# Designing a minibinder against a Gemmatimonadota coiled-coil protein

The target is a coiled coil domain-containing protein from Gemmatimonadota, or possibly one domain of it. The site is a long, mostly helical surface where hydrophobic side chains lie among charged ones.

Target sequence: MDWKAKFQDVLTDLERERDELRVRMHLAKAEARDELAKLDEKLDELRFRAGAARTEAKSAMGEIGEAAGRLADEIREGYDRVRKTL

The starting binder is a 94-residue helical minibinder with no reliably predicted position on the target.

Starting sequence: MSLRERYIAMFKRRGEGFRALRRRVEAAVAARPESEEREQRRGNGEVVFDLADEAVELAIRVARGIDDENLTELMRLFMRILDKLEQLAEILMS

Computed backbone of the complex, before any changes:
Amino acid sequence: MDWKAKFQDVLTDLERERDELRVRMHLAKAEARDELAKLDEKLDELRFRAGAARTEAKSAMGEIGEAAGRLADEIREGYDRVRKTL
Amino acid sequence: MSLRERYIAMFKRRGEGFRALRRRVEAAVAARPESEEREQRRGNGEVVFDLADEAVELAIRVARGIDDENLTELMRLFMRILDKLEQLAEILMS
């Protein structure tokens, strides 16, 4: 498995942990929300740099790029649901 | 030393560890032949370590401000996040 595939797997796990963190922070206090938004911005950048570009284009990376795009959509949808409950 | 103080000290140590790891990753990437891959690794490394810095800062802020009933659970979540960031960094060196 090349480094990009391993990287994407770990990045997916990281995005899961970030989603759980957002839920827990909703139960705590809003003071940390600005800092969490900074983390989200950096995570989005990392996803883009790792070749998970999601805009319609099926990347020449084939299955890896497509899978990363689908997972990024799922994560964003879950994130949006949590954000709406804040 | 209180539980909060122990977590704060631990996250400060993790932050120091990430700064050392950053130097190792940068050296490993720079040692590779010039290529699109090298540049991808360099760029990803910059984001990984910026995320680690932000996560450590946030973890410390949360450790100071969160109520007691949420403390352990949130600190564990931050620890898992940092563990994943470390794994990402290690992949960039491989």
């Amino acid at each position: 498995m090349d480094w990009k595939a391993k990287f994407q797997d770990v990045l997916t796990d990281l995005e899961r942990e970030r989603d759980e963190l957002r839920v827990r922070m909703h139960l705590a206090k809003a003071e940390a929300r600005d800092e969490l938004a900074k983390l989200d911005e950096k995570l989005d950048e990392l996803r883009f740099r790792a070749g998970a570009a999601r805009t319609e284009a099926k990347s020449a990376m084939g299955e890896i790029g497509e899978a990363a795009g689908r997972l990024a959509d799922e994560i964003r949808e879950g994130y949006d649901r949590v954000r709406k409950t804040l | 030393m209180s539980l909060r103080e122990r977590y704060i000290a631990m996250f400060k140590r993790r932050g120091e560890g990430f700064r050392a790891l950053r130097r190792r990753v940068e050296a490993a990437v720079a040692a590779r032949p010039e290529s699109e891959e090298r540049e991808q690794r360099r760029g990803n490394g910059e984001v990984v370590f910026d995320l680690a810095d932000e996560a450590v800062e946030l973890a410390i802020r949360v450790a100071r401000g969160i109520d007691d009933e949420n403390l352990t659970e949130l600190m564990r979540l931050f620890m898992r996040i940092l563990d994943k960031l470390e794994q990402l960094a290690e992949i960039l060196m491989s």

Every structure and outcome here is a computer prediction, and none comes from a lab measurement. Each step mutates the binder and compares the result with the baseline, the best design so far.

1. N44L changes an asparagine in the binder's second helix, which has no dependable contacts yet. The prediction suggests better binding, and this becomes the baseline. L44 rests against target W3, F7, T85 and L86. Trading a polar amide for leucine probably gives these exposed aromatic rings a hydrophobic partner.

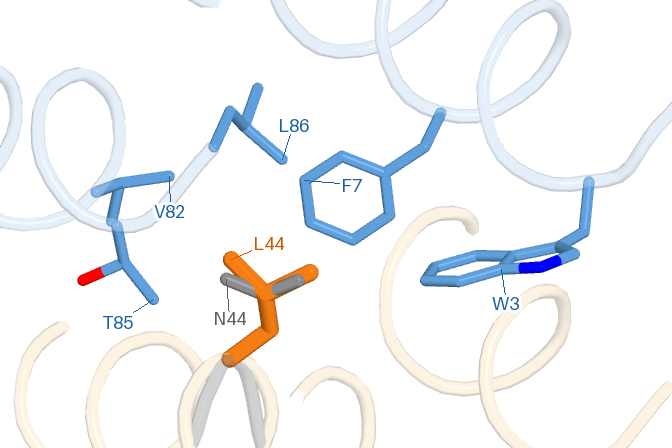
Close-up of N44L with target W3, F7, T85 and L86 in blue, the old side chain in gray and the new one in orange. Dashes in these pictures mark polar contacts in a single prediction; the text goes by what most predictions agree on, which may be fewer bonds.

2. Q40V, about a turn earlier, replaces a glutamine that hydrogen-bonds to target K4. Modelled in complex, the variant seems a weaker binder. Valine touches target W3 and A53, but its side chain cannot hydrogen-bond, and the added nonpolar contact apparently falls short of compensating.

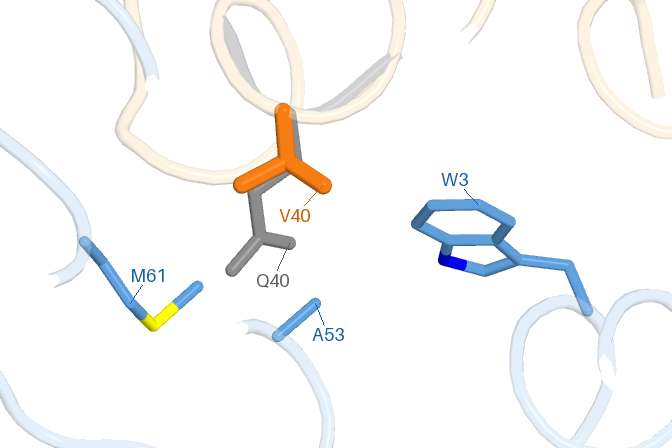
Close-up of Q40V with target W3, A53 and M61.

3. E37D, E54Q and I81L come together. In helix 2, E37 hydrogen-bonds to target W3, and E54 sits near the like-charged target E74. In helix 3, I81 meets target L14, E17 and L21. The predicted grip is much tighter, and all three are carried forward. D37 keeps the hydrogen bond, Q54 grazes target K38, L39 and K42, and L81 trades target L21 for R18. Binder V47 and D50 also reach target K42. Relief of charge repulsion may help, but no single mutation can take the credit.

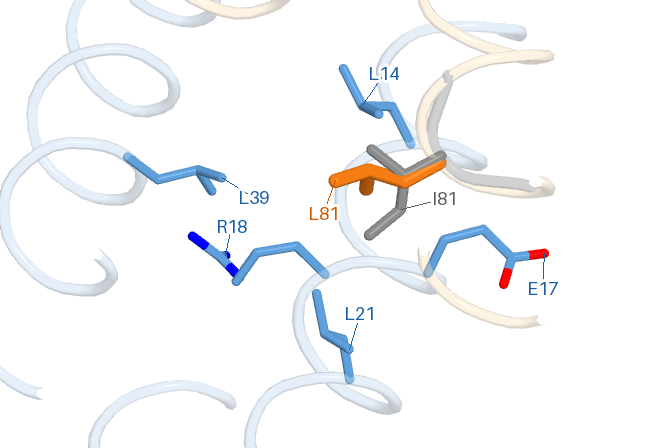
Close-up of I81L with target L14, E17, R18 and L21.

4. L51V shortens a helix 2 leucine nestled among target L39, K42, L43 and L46. The computed effect is destabilizing for binding. Valine no longer reaches L46, and binder V47 loses target K42. This leucine-rich patch seems to need the longer side chain.

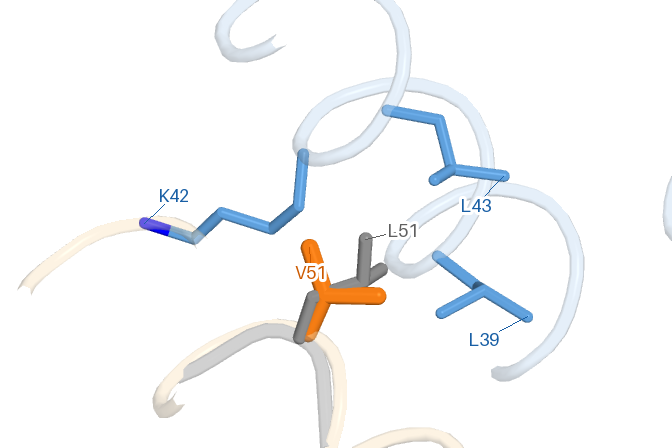
Close-up of L51V with target L39, K42 and L43.

5. L88I swaps in an isomer where helix 3 lies against target F7, V10 and L11. The modelled result is far worse than the baseline. Isoleucine has the same partners, so the contacts do not explain the drop. Its branch close to the backbone may fit this surface poorly.

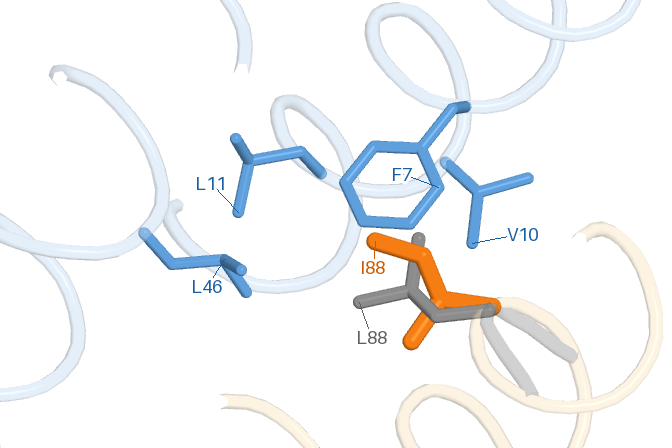
Close-up of L88I with target F7, V10 and L11.

6. R61Y, E73Q and F78N span helices 2 and 3. R61 forms a salt bridge with target E35, E73 forms one with target R24, and F78 touches target L21. The calculation points to poorer binding. Y61 lies against target E31 and A32, while Q73 and N78 keep their neighbors. Both salt bridges are gone and a polar amide now faces a leucine, any of which could contribute.

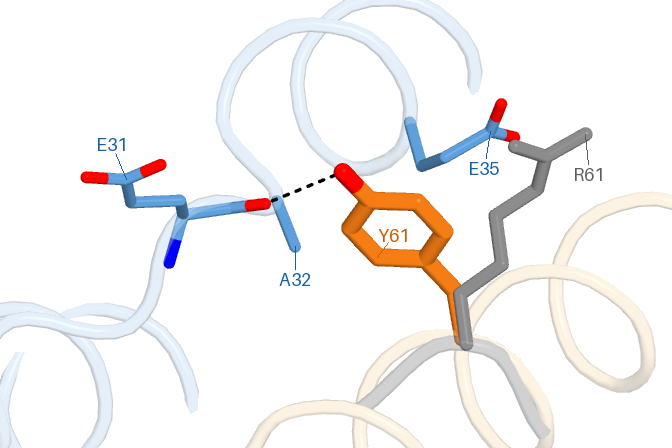
Close-up of R61Y with target E31, A32 and E35.

7. Q54E, L58F and N70S alter the light contact of Q54 with target K38, L39 and K42, the packing of L58 against target E35 and L36, and that of N70 against target A28. In the model, this is a much weaker binder. E54 finds no lasting partner despite those lysines, F58 meets target L36 and L39, and S70 only skims A28. Binder V47 and D50 lose target K42, and I66 loses target A30. The disruption looks widespread, with no one cause isolated.

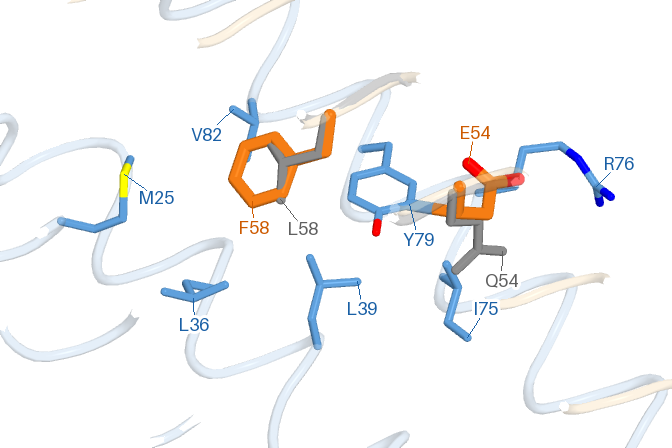
Close-up of L58F and Q54E with target residues including M25, L36 and L39.

8. Q54M changes only the glutamine that grazes target K38, L39 and K42. The grip is predicted to be tighter than before, making this the baseline. Methionine settles against all of them. Lysine has a long hydrocarbon stem below its charged tip, and a flexible nonpolar side chain can plausibly cover those stems along with the leucine.

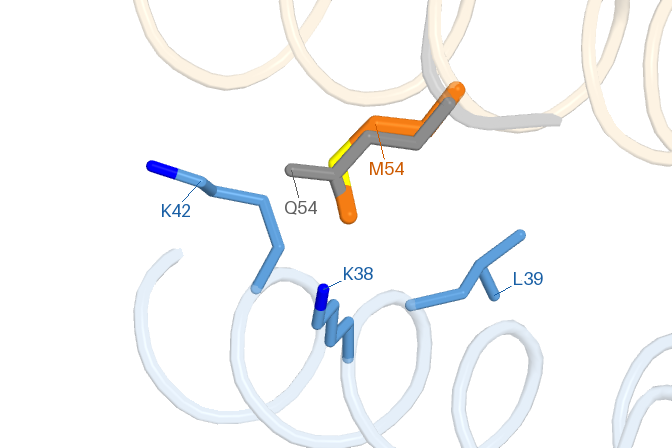
Close-up of Q54M with target K38, L39 and K42.

9. V47A trims a helix 2 valine in contact with target K42, E45, L46 and R49. The computed verdict is strongly destabilizing for binding. Alanine retains only L46, and binder L51 loses its own contact with that leucine. Valine's bulk probably supports packing beyond its immediate spot.

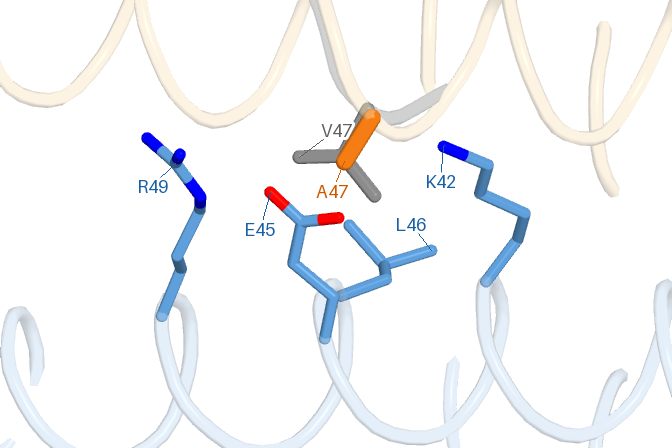
Close-up of V47A with target K42, E45, L46 and R49.

10. A55M enlarges a helix 2 alanine that just brushes target L39. Against the baseline, the prediction is far worse. Yet M55 makes fuller contact with L39, binder L58 gains target A32, and binder L81 gains target L21. These gains do not account for the result, though crowding between the helices is one possibility.

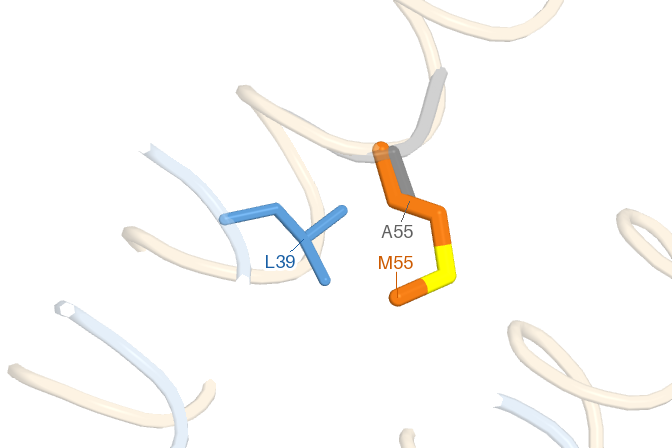
Close-up of A55M with target L39.

11. L88Q puts a polar side chain in place of the leucine facing target F7, V10 and L11. Modelling suggests much poorer binding. Glutamine keeps those neighbors and hydrogen-bonds to the F7 backbone, but binder V47, D50 and M54 lose target E45, K42 and K38, respectively. Burying an amide is probably costly here. With isoleucine also faring poorly, both leucine's shape and its hydrophobicity seem to matter.

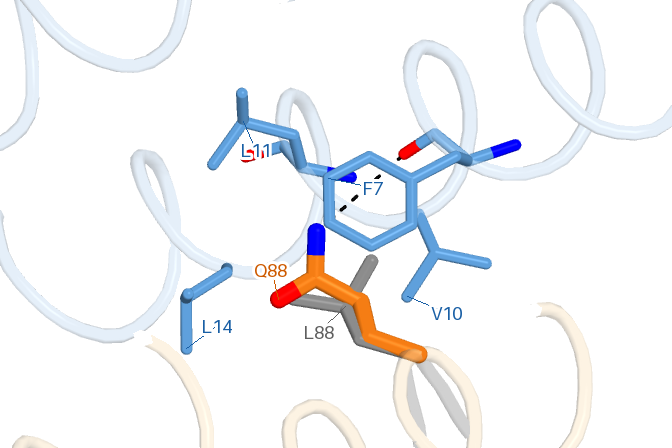
Close-up of L88Q with target F7, V10, L11 and L14.

12. A55L, E73W and L92I affect the alanine beside target L39, the salt bridge to target R24, and a helix 3 leucine against target W3 and F7. The modelled variant appears to bind more weakly. L55 presses against L39, W73 touches target R24 and L27 without a salt bridge, and I92 loses W3. Nearby contacts reshuffle, with binder L74 losing R24. The added bulk may not repay these losses, but the effects cannot be separated.

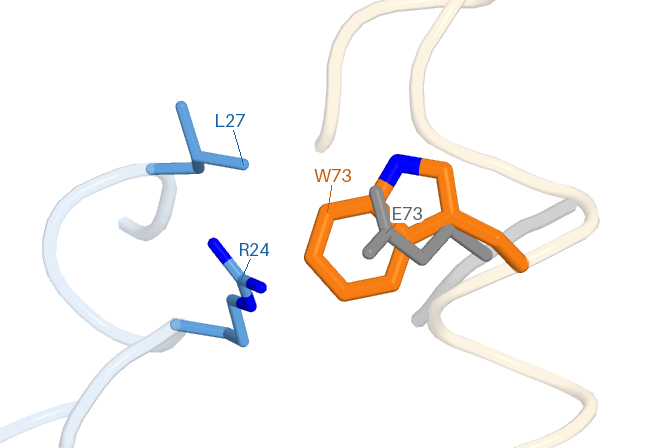
Close-up of E73W with target R24 and L27.

13. I66L changes the loop between binder helices 2 and 3, where isoleucine rests on target A30. The expected grip is looser than before. Leucine merely grazes target K29, and binder N70 loses target A28. Isoleucine's shape may seat this loop better against the target's own turn.

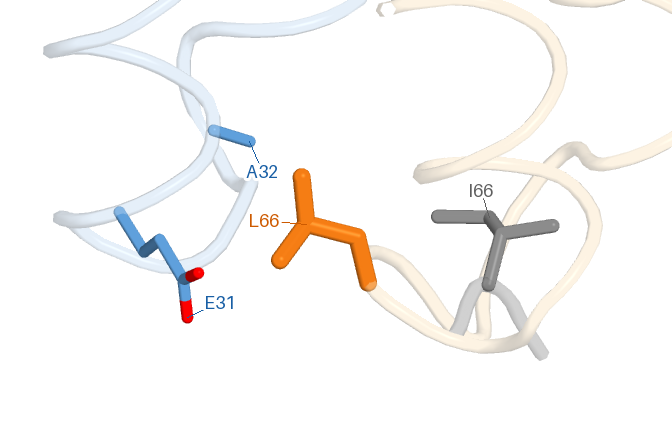
Close-up of I66L with target E31 and A32.

14. L58K, E73D and K84A replace the leucine against target E35 and L36, the glutamate paired with target R24, and a helix 3 lysine that pairs with target D13 and touches V10 and L14. The set is computed to be severely destabilizing for binding. The binder can no longer be placed reliably, so new contacts are unknown. A charge at a hydrophobic position, a shorter acid and a deleted salt bridge are all plausible contributors.

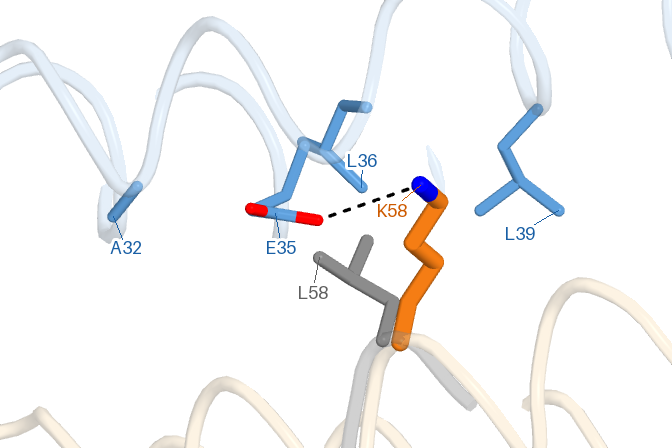
Close-up of L58K with target A32, E35, L36 and L39.

15. F78W enlarges the helix 3 ring that touches target L21. It comes out worse than the baseline in the prediction. Tryptophan keeps L21 and adds target M25, while binder Q40 gains target W3. The contacts offer no explanation, although the larger ring may be awkward to accommodate.

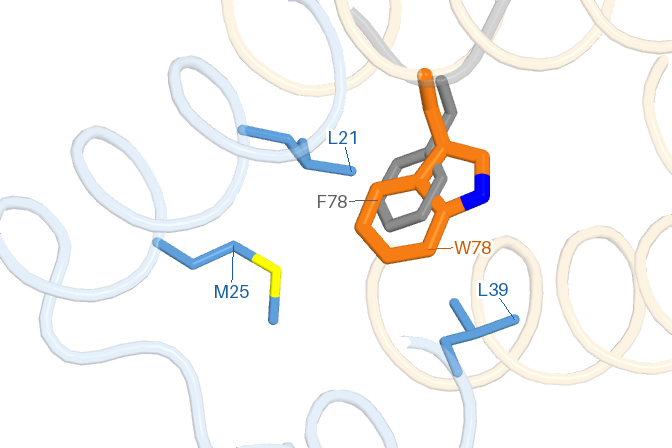
Close-up of F78W with target L21, M25 and L39.

16. N70Y replaces the asparagine against target A28, early in helix 3. The model suggests better binding, and the mutation joins the baseline. Tyrosine lies against target L27. Binder L58 gains target M25 and A32, and R61 gains A32 too, while I66 loses target A30. The ring probably covers the leucine and helps this end of the binder settle closer.

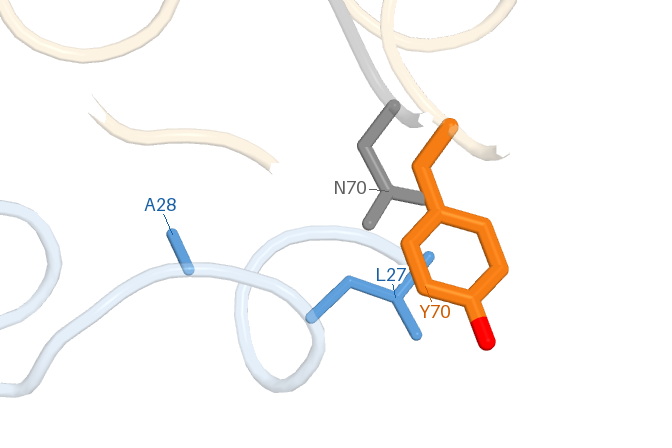
Close-up of N70Y with target L27 and A28.

17. L51T puts a small polar residue where leucine meets target L39, K42, L43 and L46. Modelled with the target, it looks like a far weaker binder. Threonine keeps only K42, binder M54 loses target L39, and R61 loses target A32. As with valine, the side chain seems too short, and its hydroxyl probably suits the leucine patch even less.

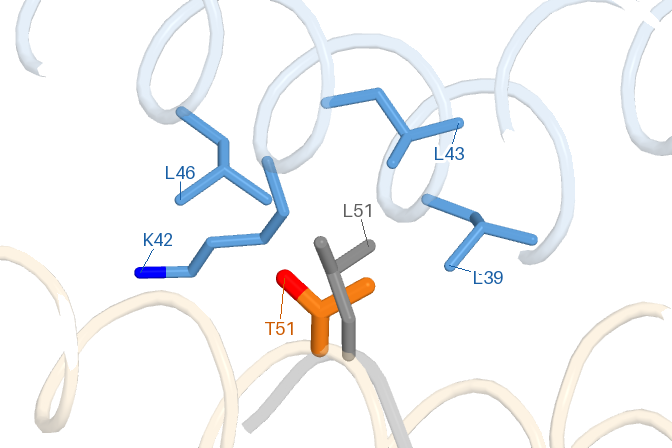
Close-up of L51T with target L39, K42, L43 and L46.

18. M54Q, L58A and G65T all fall in helix 2. M54 covers target K38, L39 and K42, L58 meets target M25, A32, E35 and L36, and G65 skims target K29. The predicted grip is much looser. None of the replacements holds a lasting contact, and binder V47, L51 and R61 each lose a partner, though Y70 gains target A28. Stripping nonpolar surface from this helix is a likely cause.

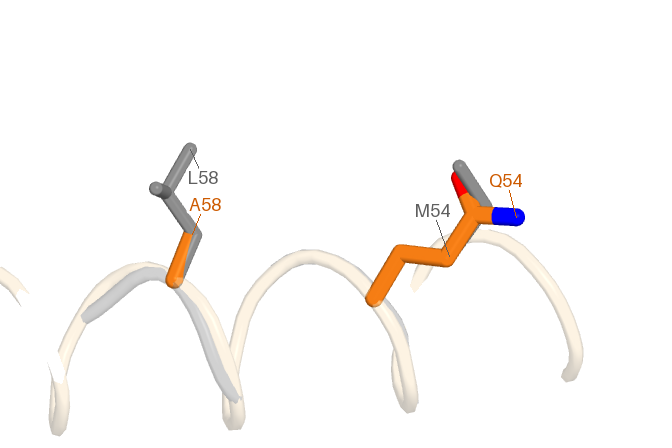
Close-up of L58A and M54Q, with the old binder laid onto the new pose.

19. M54Q alone exchanges the methionine against target K38, L39 and K42 for glutamine. The predicted effect is strongly destabilizing for binding. Glutamine only brushes those residues, and binder L58, R61 and I66 lose target M25, A32 and L27, respectively. This mutation could by itself explain a large drop in step 18, and it suggests that methionine helps seat the neighboring stretch.

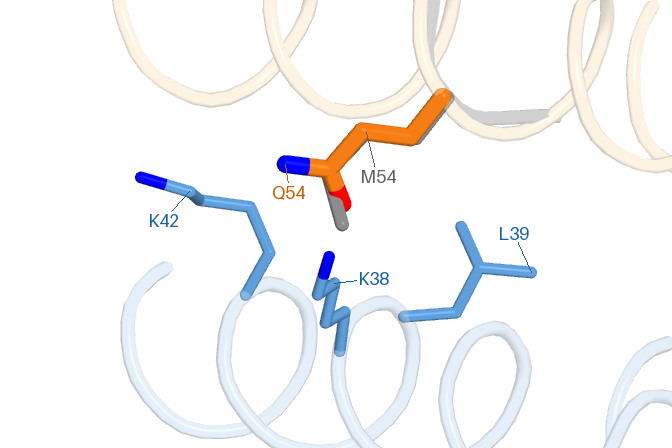
Close-up of M54Q with target K38, L39 and K42.

The best design is the baseline from step 16, carrying E37D, N44L, E54M, N70Y and I81L. It has a confidently modelled interface and is predicted to bind far better than the start.

Final sequence: MSLRERYIAMFKRRGEGFRALRRRVEAAVAARPESEDREQRRGLGEVVFDLADMAVELAIRVARGIDDEYLTELMRLFMRLLDKLEQLAEILMS

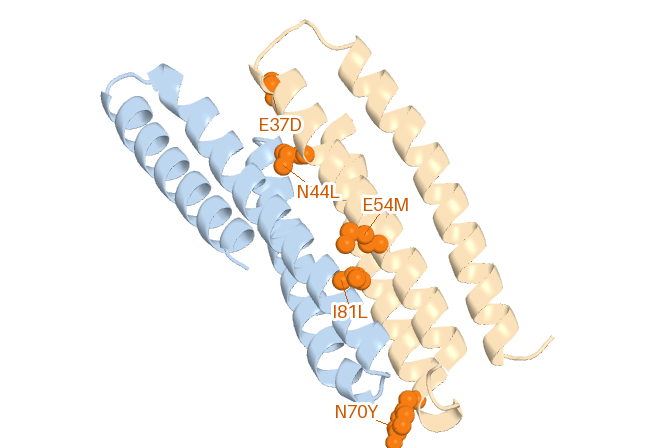
The final complex, with the target pale blue, the binder pale orange and side chains that differ from the start as orange spheres.

The predictions favor two binder helices laying well-fitted nonpolar side chains along this target. On helix 2, that means L44 against target W3 and F7, V47 and L51 against the patch from target L39 to R49, and M54 across target L39 and its flanking lysines. Helix 3 favors leucine at 88 against target F7, V10 and L11, and tyrosine at 70 against target L27. F78 and the loop's I66 both outperform their close relatives. Binder L58, L81 and L92 extend the packing, though none is tested alone.

Polar partners line the edges. The predictions prefer hydrogen-bonding glutamine to valine at binder position 40, and D37 bonds to target W3. Binder D50, R61, E73, R80 and K84 form salt bridges with target K42, E31, R24, E17/E20 and D13, respectively. These look worth keeping, although their individual value is not established.

The predictions argue against shrinking binder positions 47 or 51, making 51, 54 or 88 polar, and enlarging A55 or F78. Extra contacts alone do not assure better predicted binding, and even exchanging leucine and isoleucine can weaken it.